# An antibody interface on a nucleotidyltransferase domain

The target was a polymerase beta nucleotidyltransferase domain-containing protein from the Patescibacteria group. Its site spanned helices, strands and loops, and mixed hydrophobic side chains with acidic residues and lysines.

Target sequence: MKSTDIIIEQLKKTKPQAIILFGSAARGEMGKDSDFDLLVIQETKKDYFDRVREVRAEIRANVPLDIIVLTPKEARELPKKNSFFAQILKEGKLLYGRI

Starting antibody Fv: VH: EVQLVESGGGLVQPGGSLRLSCAASGFTIKDYRMNWVRQAPGKGLEWVGEIDLINGGTTTHYAESVKGRFTISRDDSKNSLYLQMNSLKTEDTAVYYCARLDSFPFYYDPPHDYSDPWGQGTTVTVSS VL: DIVMTQTPLSLSVTPGQPASISCKSSQSLQLFKNIYSLNWVLQKPGQSPQRLIYEASKRASGVPDRFSGSGSGTDFTLKISRVEAEDVGVYYCMQSSRGVTFGQGTKLEIK

Modelled complex:
Amino acid sequence: MKSTDIIIEQLKKTKPQAIILFGSAARGEMGKDSDFDLLVIQETKKDYFDRVREVRAEIRANVPLDIIVLTPKEARELPKKNSFFAQILKEGKLLYGRI
Amino acid sequence: EVQLVESGGGLVQPGGSLRLSCAASGFTIKDYRMNWVRQAPGKGLEWVGEIDLINGGTTTHYAESVKGRFTISRDDSKNSLYLQMNSLKTEDTAVYYCARLDSFPFYYDPPHDYSDPWGQGTTVTVSS
Amino acid sequence: DIVMTQTPLSLSVTPGQPASISCKSSQSLQLFKNIYSLNWVLQKPGQSPQRLIYEASKRASGVPDRFSGSGSGTDFTLKISRVEAEDVGVYYCMQSSRGVTFGQGTKLEIK
């Protein structure tokens, strides 16, 4: 079973709308010490730090992860005005759900 | 273009109340997180509170120093932000600014003239 | 609540010389990898505040390249490579990820 499949099953507990893989893993450029970079889109009223903490608490995979958590509204609006998020949508691979 | 204009400041006794207004033009305030920030004479900037976009733009948060005494509200038909200040103390004496502080948790790539619109401020003096 | 602590609180600089301001936060401001919710704001005399630096190290549009931001985690620095007369004012570090918190401010003067 692939590590990404395990991570996706664990993350479903937070009821995400979508999970997007980006960075070197999405480009096929993983090295020995590369992290999986994940954008998780889900409805939430929590501040940013609490969102990430809640999502990370569901993951028991033994791989390095870097996680961003956005609401659906933030995921629609930030790429229009922030080049980092525009690049995530350009290069990212949808692993679960829909944007 | 984008403009914020505060009004309603004045002299008030301790224990009194005052209502500040902030008229916005060039953008629709209900689409943004809006903030009140104050600056006491000779002191630094102090955040007062915000009105957030959550729950149709009715969720508010406050600095501990004003919680329970100040209330932020918005009138979408007038494109205006308000700060109701009750139980005023001498330490509330300050210039009060309304501000649109862009993006949370991440920032927009701002153009030169678009960064953080602030008003010119309105002065509140709490004195016997 | 996040506490922001600036040093020094006052700085007097000969024109053309460098300046450096330190800011420490009571908790990490890391959002993702090397992206931080740390800003530097300048309030020039008689003016409203203006953002100079966002995400710890990115200059806002129109800000001269003599201004640079650096740092990570809880420790951040604003540097001015060559101070000019127009740089006078009060510099604040500001976190914006859990409410908003300003540092105490650093007053920059020309001597």

All structures and binding effects were computed, and none was tested by experiment. Binder residues are marked HC (heavy chain) or LC (light chain) and numbered sequentially along each chain; unmarked residues belong to the target. Each mutant was made from, and compared with, the incumbent, the best design up to that point.

## Aromatic contacts of CDR-H3 and CDR-L1

HC p.Phe106Arg/LC p.Leu31Asp was predicted to be strongly deleterious. In the starting design, HC Phe106 in CDR-H3 lay against Tyr48, Ile68, Leu78 and Phe85, while LC Leu31 in CDR-L1 met Tyr48 and Phe49. The mutant could not be placed reliably on the target. Burying charges against this hydrophobic surface was probably costly, although the two mutations were not separated.

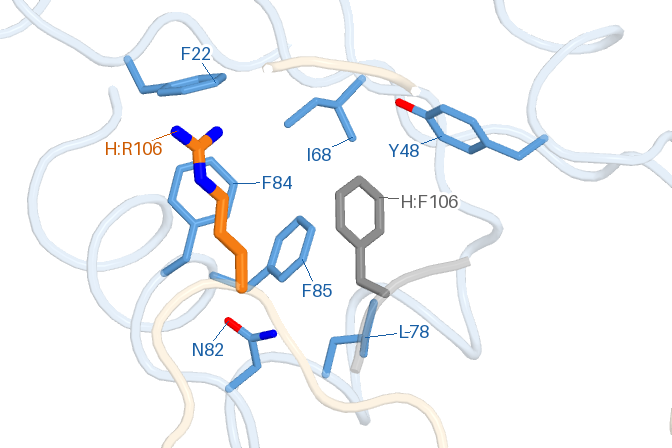
HC p.Phe106Arg is overlaid on the earlier pose, with the old side chain gray, the new one orange, and target residues including Tyr48, Ile68, Leu78 and Phe85 blue. In every panel, a dashed line is a polar contact in that particular model; the text follows the consensus of the predictions, so the two can differ.

LC p.Phe32Tyr was predicted to be neutral and was not kept. Either ring at this CDR-L1 position contacted Phe22, Asp37, Asp66, Ile68 and Phe84. Tyrosine added a hydrogen bond to Asp37, which may only have repaid the cost of removing water from its hydroxyl.

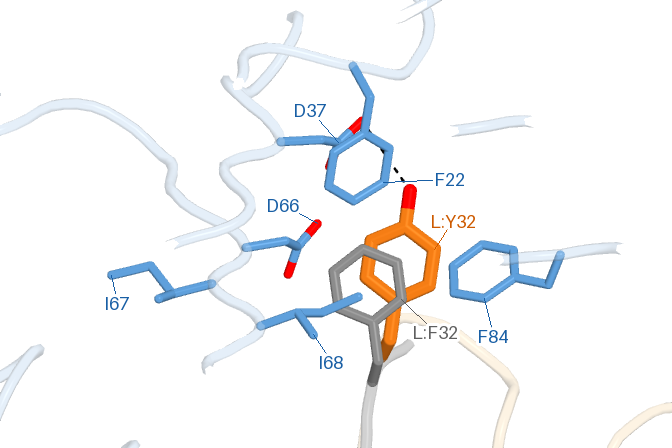
LC p.Phe32Tyr is shown among Phe22, Asp37, Asp66, Ile68 and Phe84.

HC p.Tyr108Ser/LC p.Phe32Ile ranked lower than the incumbent. HC Ser108 preserved the CDR-H3 contact with Lys81, but LC Ile32 reached only Asp66 and Ile68, and the pose shifted. A short, branched side chain may have filled the pocket less well than a ring, though the HC mutation could also have contributed.

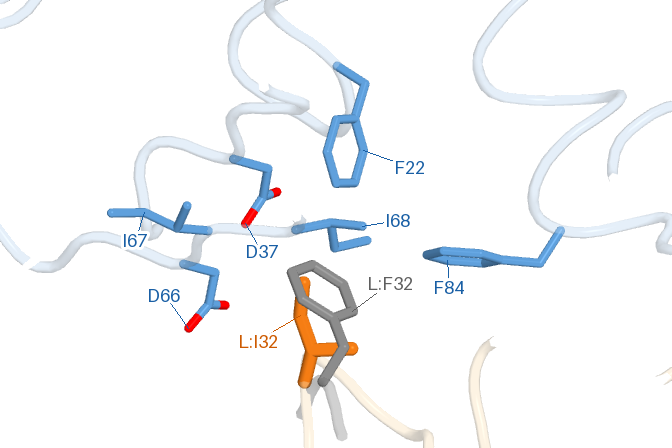
LC p.Phe32Ile is shown with Phe22, Asp66, Ile68 and Phe84.

For HC p.Phe106Met/LC p.Phe32Met, the predicted effect was strongly negative. Both phenylalanines had packed around Ile68, and no dependable complex emerged without them. Methionine is hydrophobic but flexible, so the result suggested that shape and rigidity mattered at one or both positions.

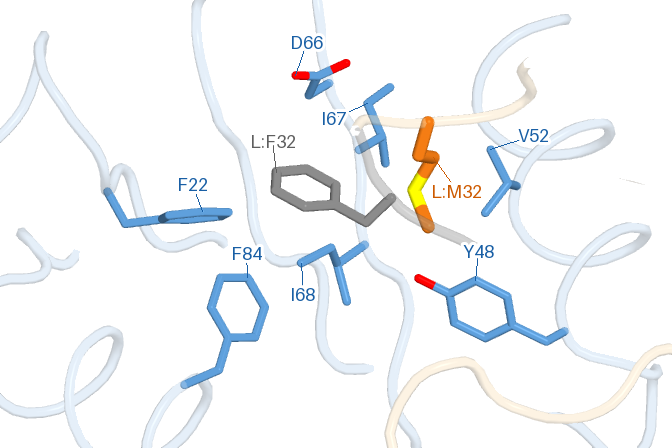
LC p.Phe32Met appears with Phe22, Tyr48, Ile68 and Phe84.

HC p.Phe104Trp was predicted to be beneficial, and this mutant became the incumbent. The CDR-H3 phenylalanine had touched only Tyr48, whereas tryptophan also reached Ile68, Phe84 and Phe85. Neighboring HC Pro105 gained contact with Leu78. The larger indole ring probably covered the hydrophobic patch more completely.

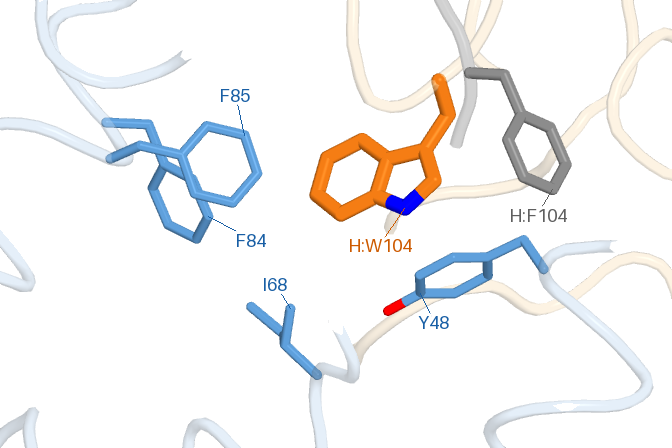
HC p.Phe104Trp is shown with Tyr48, Ile68, Phe84 and Phe85, the old binder overlaid on the new pose.

## Light-chain contacts with Phe49 and the aspartates

LC p.Leu29Tyr ranked lower. The CDR-L1 leucine had only grazed Phe49; tyrosine settled against it, but framework residue LC Ile2 lost its own contact there. The added bulk may simply have displaced existing packing.

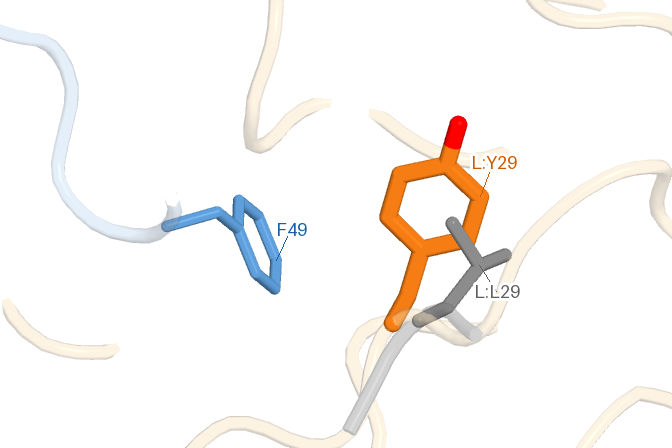
LC p.Leu29Tyr is shown beside Phe49.

The predicted effect of LC p.Lys33Pro was strongly negative. This CDR-L1 lysine had formed a salt bridge with Asp37 and rested against Asp66, and the mutant had no well-defined placement. Proline removes the positive charge and restricts the backbone, and either change could have unsettled the loop.

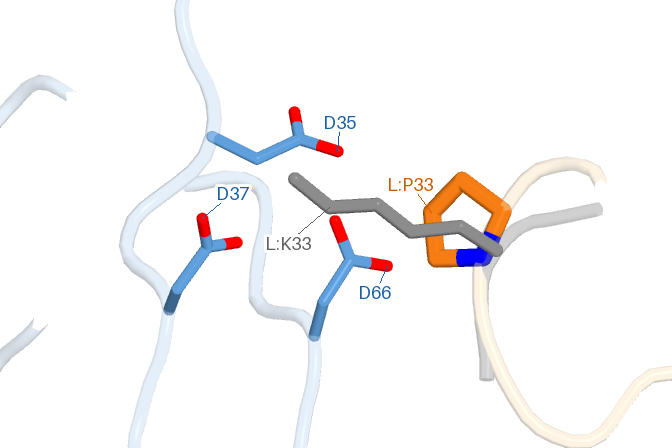
LC p.Lys33Pro is overlaid on the earlier pose near Asp35, Asp37 and Asp66.

LC p.Arg98Tyr was predicted to be deleterious. The CDR-L3 arginine had made salt bridges with Asp47 and Asp50, despite lying near Arg53. Tyrosine touched Asp47, Phe49 and Asp50, but uncharged packing was apparently a poor substitute for ion pairing.

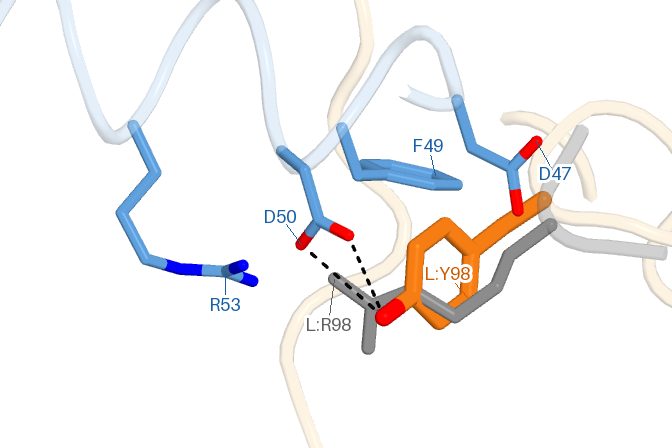
LC p.Arg98Tyr appears with Asp47, Phe49, Asp50 and Arg53.

LC p.Gln30Met/LC p.Phe32Trp ranked lower. LC position 30 stayed in marginal contact with Phe49. LC Trp32 kept the phenylalanine's partners and added Ile67, and LC Lys33 gained a salt bridge with Asp66. However, HC Trp104 lost Phe85, and HC Pro105 lost Leu70 and Leu78. The gains in CDR-L1 may thus have come at the expense of CDR-H3 packing.

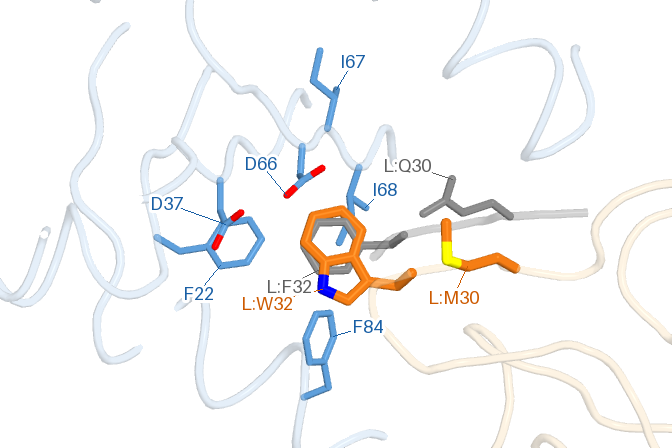
LC p.Gln30Met/LC p.Phe32Trp is shown with Phe22, Asp37, Asp66, Ile67, Ile68 and Phe84.

## CDR-L3 and the Tyr48–Phe49 segment

HC p.Phe106Ala/LC p.Ser97Gly had a positive predicted effect, and both mutations were carried forward. In CDR-L3, LC Ser97 had leaned on Phe49, whereas glycine formed backbone-to-backbone hydrogen bonds with Tyr48 and Phe49, plausibly because it allowed a closer approach.

By this stage HC Phe106 contacted only Glu74 and Leu78, and alanine left just a faint contact with Leu78. The ring may have become dispensable once HC Trp104 covered most of its original partners. Neither mutation was tested alone.

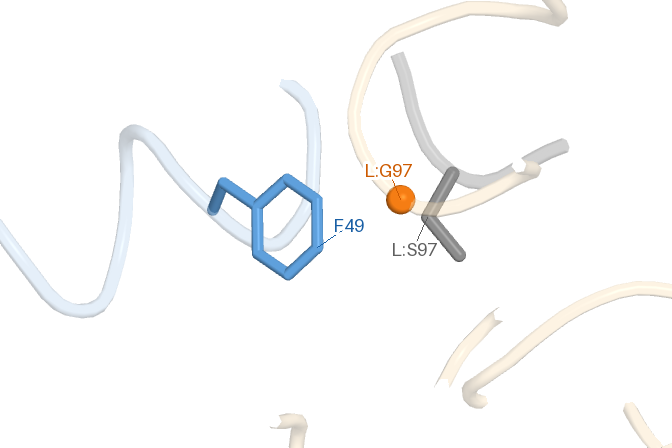
LC p.Ser97Gly is shown beside Phe49.

LC p.Gly97Asn ranked far lower than the new incumbent. Asparagine made no stable contact, the backbone hydrogen bonds disappeared, and LC Ile2 and LC Leu31 lost their packing against Phe49 and Tyr48, respectively. This position probably offered little room for a side chain, or needed a backbone shape most accessible to glycine.

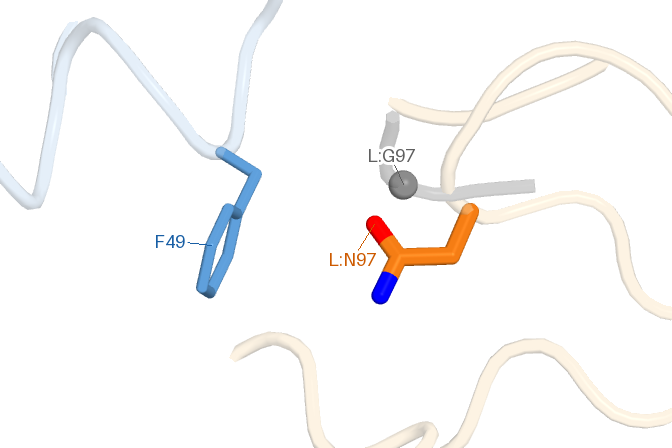
LC p.Gly97Asn is shown beside Phe49.

## The polar rim and adjoining light-chain loops

HC p.Leu53Asp/HC p.Tyr107Asp ranked higher and became the incumbent. In CDR-H2, HC position 53 exchanged a backbone hydrogen bond to Lys73 for packing against it, and HC Lys30 gained a backbone bond to that lysine. In CDR-H3, HC Tyr107 had scarcely reached Asn82. Aspartate packed against Asn82, formed a backbone-to-backbone hydrogen bond with Lys81 and bonded to the backbone of Ser83.

Small acidic residues plausibly suited this lysine-rich edge well enough to offset packing lost by HC Pro105. The share of each mutation remained unresolved.

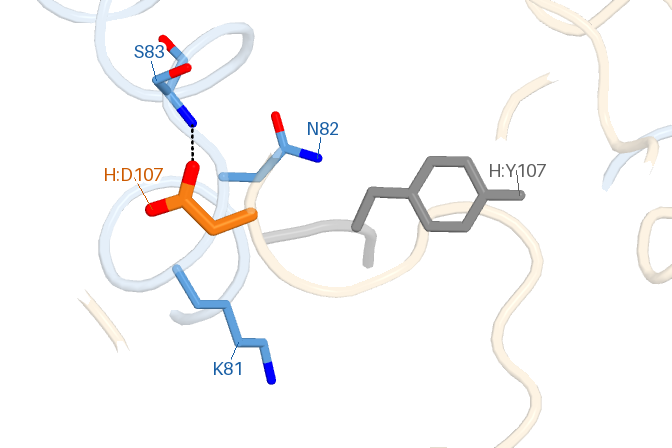
HC p.Tyr107Asp is shown with Lys81, Asn82 and Ser83, the old binder overlaid on the new pose.

For HC p.Asn55Tyr/HC p.Asp109Trp, the predicted effect was negative. HC Asn55 in CDR-H2 had hydrogen-bonded to Glu43, whereas tyrosine found no lasting partner, and the salt bridge from HC Asp52 to Lys73 was also lost. HC Asp109 in CDR-H3 had no persistent contact by then, and tryptophan merely brushed Lys80. Disruption of the CDR-H2 polar contacts was a plausible cause, though no mutant isolated it.

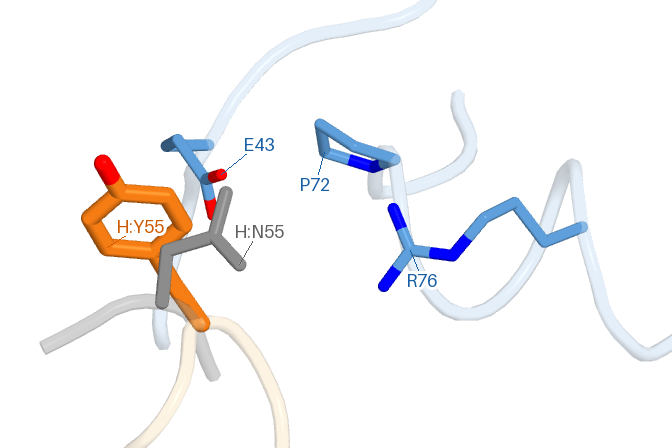
HC p.Asn55Tyr appears with Glu43, Pro72 and Arg76.

LC p.Phe32Asp/LC p.Gly99Tyr was predicted to be strongly deleterious. LC Phe32 had occupied its pocket, and LC Gly99 in CDR-L3 had made a backbone hydrogen bond to Asp47; the mutant gave no trustworthy binding geometry. Aspartate would be expected to forfeit ring packing and repel Asp37 and Asp66, while tyrosine may have crowded CDR-L3.

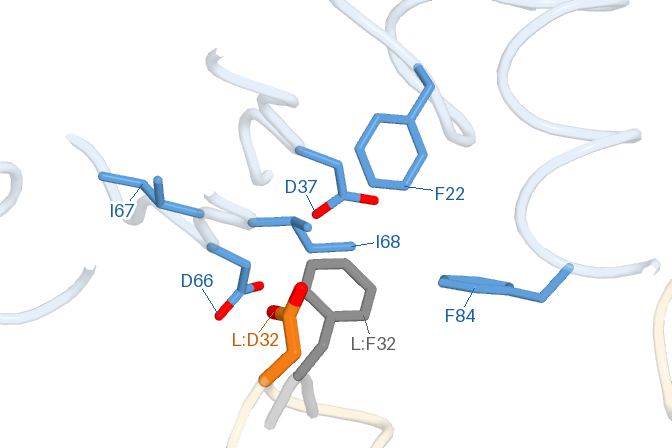
LC p.Phe32Asp is overlaid on the earlier pose among Phe22, Asp37, Asp66, Ile68 and Phe84.

HC p.Asp107Trp/LC p.Ser37Val ranked far lower. HC Trp107 lay against Lys81 but lacked the aspartate's hydrogen bonds, and CDR-H1 lost contacts with Lys73 and Glu77. In CDR-L1, LC Val37 packed against Phe49, which serine had hardly touched. Neither this nor new bonds from HC Ala106 to Asn82 and HC Asp109 to Ser83 compensated. Loss of the aspartate's bonding was a likely factor, but an effect of valine could not be excluded.

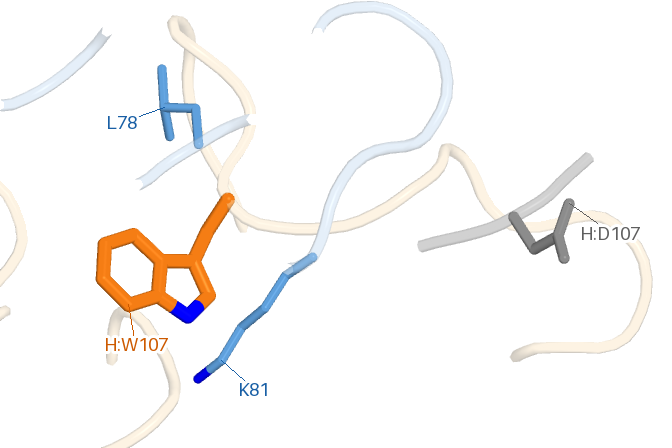
HC p.Asp107Trp is shown with Leu78 and Lys81, the old binder overlaid on the new pose.

## The interface as a whole

The best design carried HC p.Leu53Asp/HC p.Phe104Trp/HC p.Phe106Ala/HC p.Tyr107Asp/LC p.Ser97Gly. It ranked far higher than the starting Fv, and its interface was predicted with confidence.

Final sequence: VH: EVQLVESGGGLVQPGGSLRLSCAASGFTIKDYRMNWVRQAPGKGLEWVGEIDDINGGTTTHYAESVKGRFTISRDDSKNSLYLQMNSLKTEDTAVYYCARLDSWPADYDPPHDYSDPWGQGTTVTVSS VL: DIVMTQTPLSLSVTPGQPASISCKSSQSLQLFKNIYSLNWVLQKPGQSPQRLIYEASKRASGVPDRFSGSGSGTDFTLKISRVEAEDVGVYYCMQSGRGVTFGQGTKLEIK

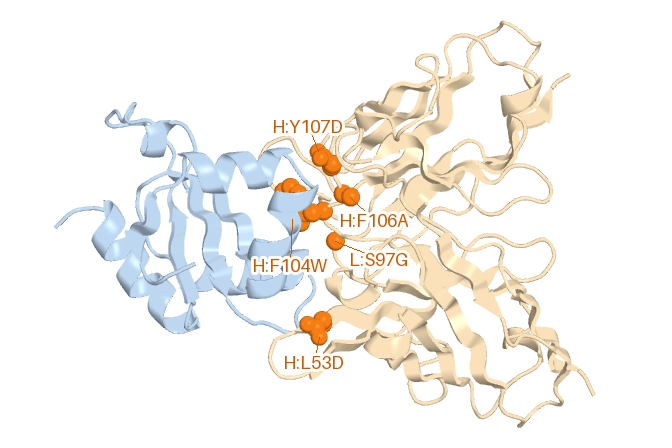
The final complex is shown with the target pale blue, the binder pale orange and side chains that differ from the start as orange spheres.

The predictions favored an aromatic center: tryptophan at HC 104 across Tyr48, Ile68, Leu78, Phe84 and Phe85, and phenylalanine or tyrosine at LC 32 beside Phe22. Around it, they favored positive residues at LC 33, facing Asp37 and Asp66, and at LC 98, facing Asp47 and Asp50. Glycine was preferred at LC 97, where it paired with the target backbone. Evidence from double mutants also supported aspartates at HC 53 and HC 107, near Lys73 and Lys81–Ser83, and asparagine at HC 55, near Glu43.

The predictions disfavored mutants that put charges on the hydrophobic center, proline at LC 33 or asparagine at LC 97. Extra bulk was predicted to help at HC 104, but every mutant with a new large aromatic at LC 29, LC 98, LC 99, HC 55, HC 107 or HC 109 ranked lower, as did the one with tryptophan at LC 32.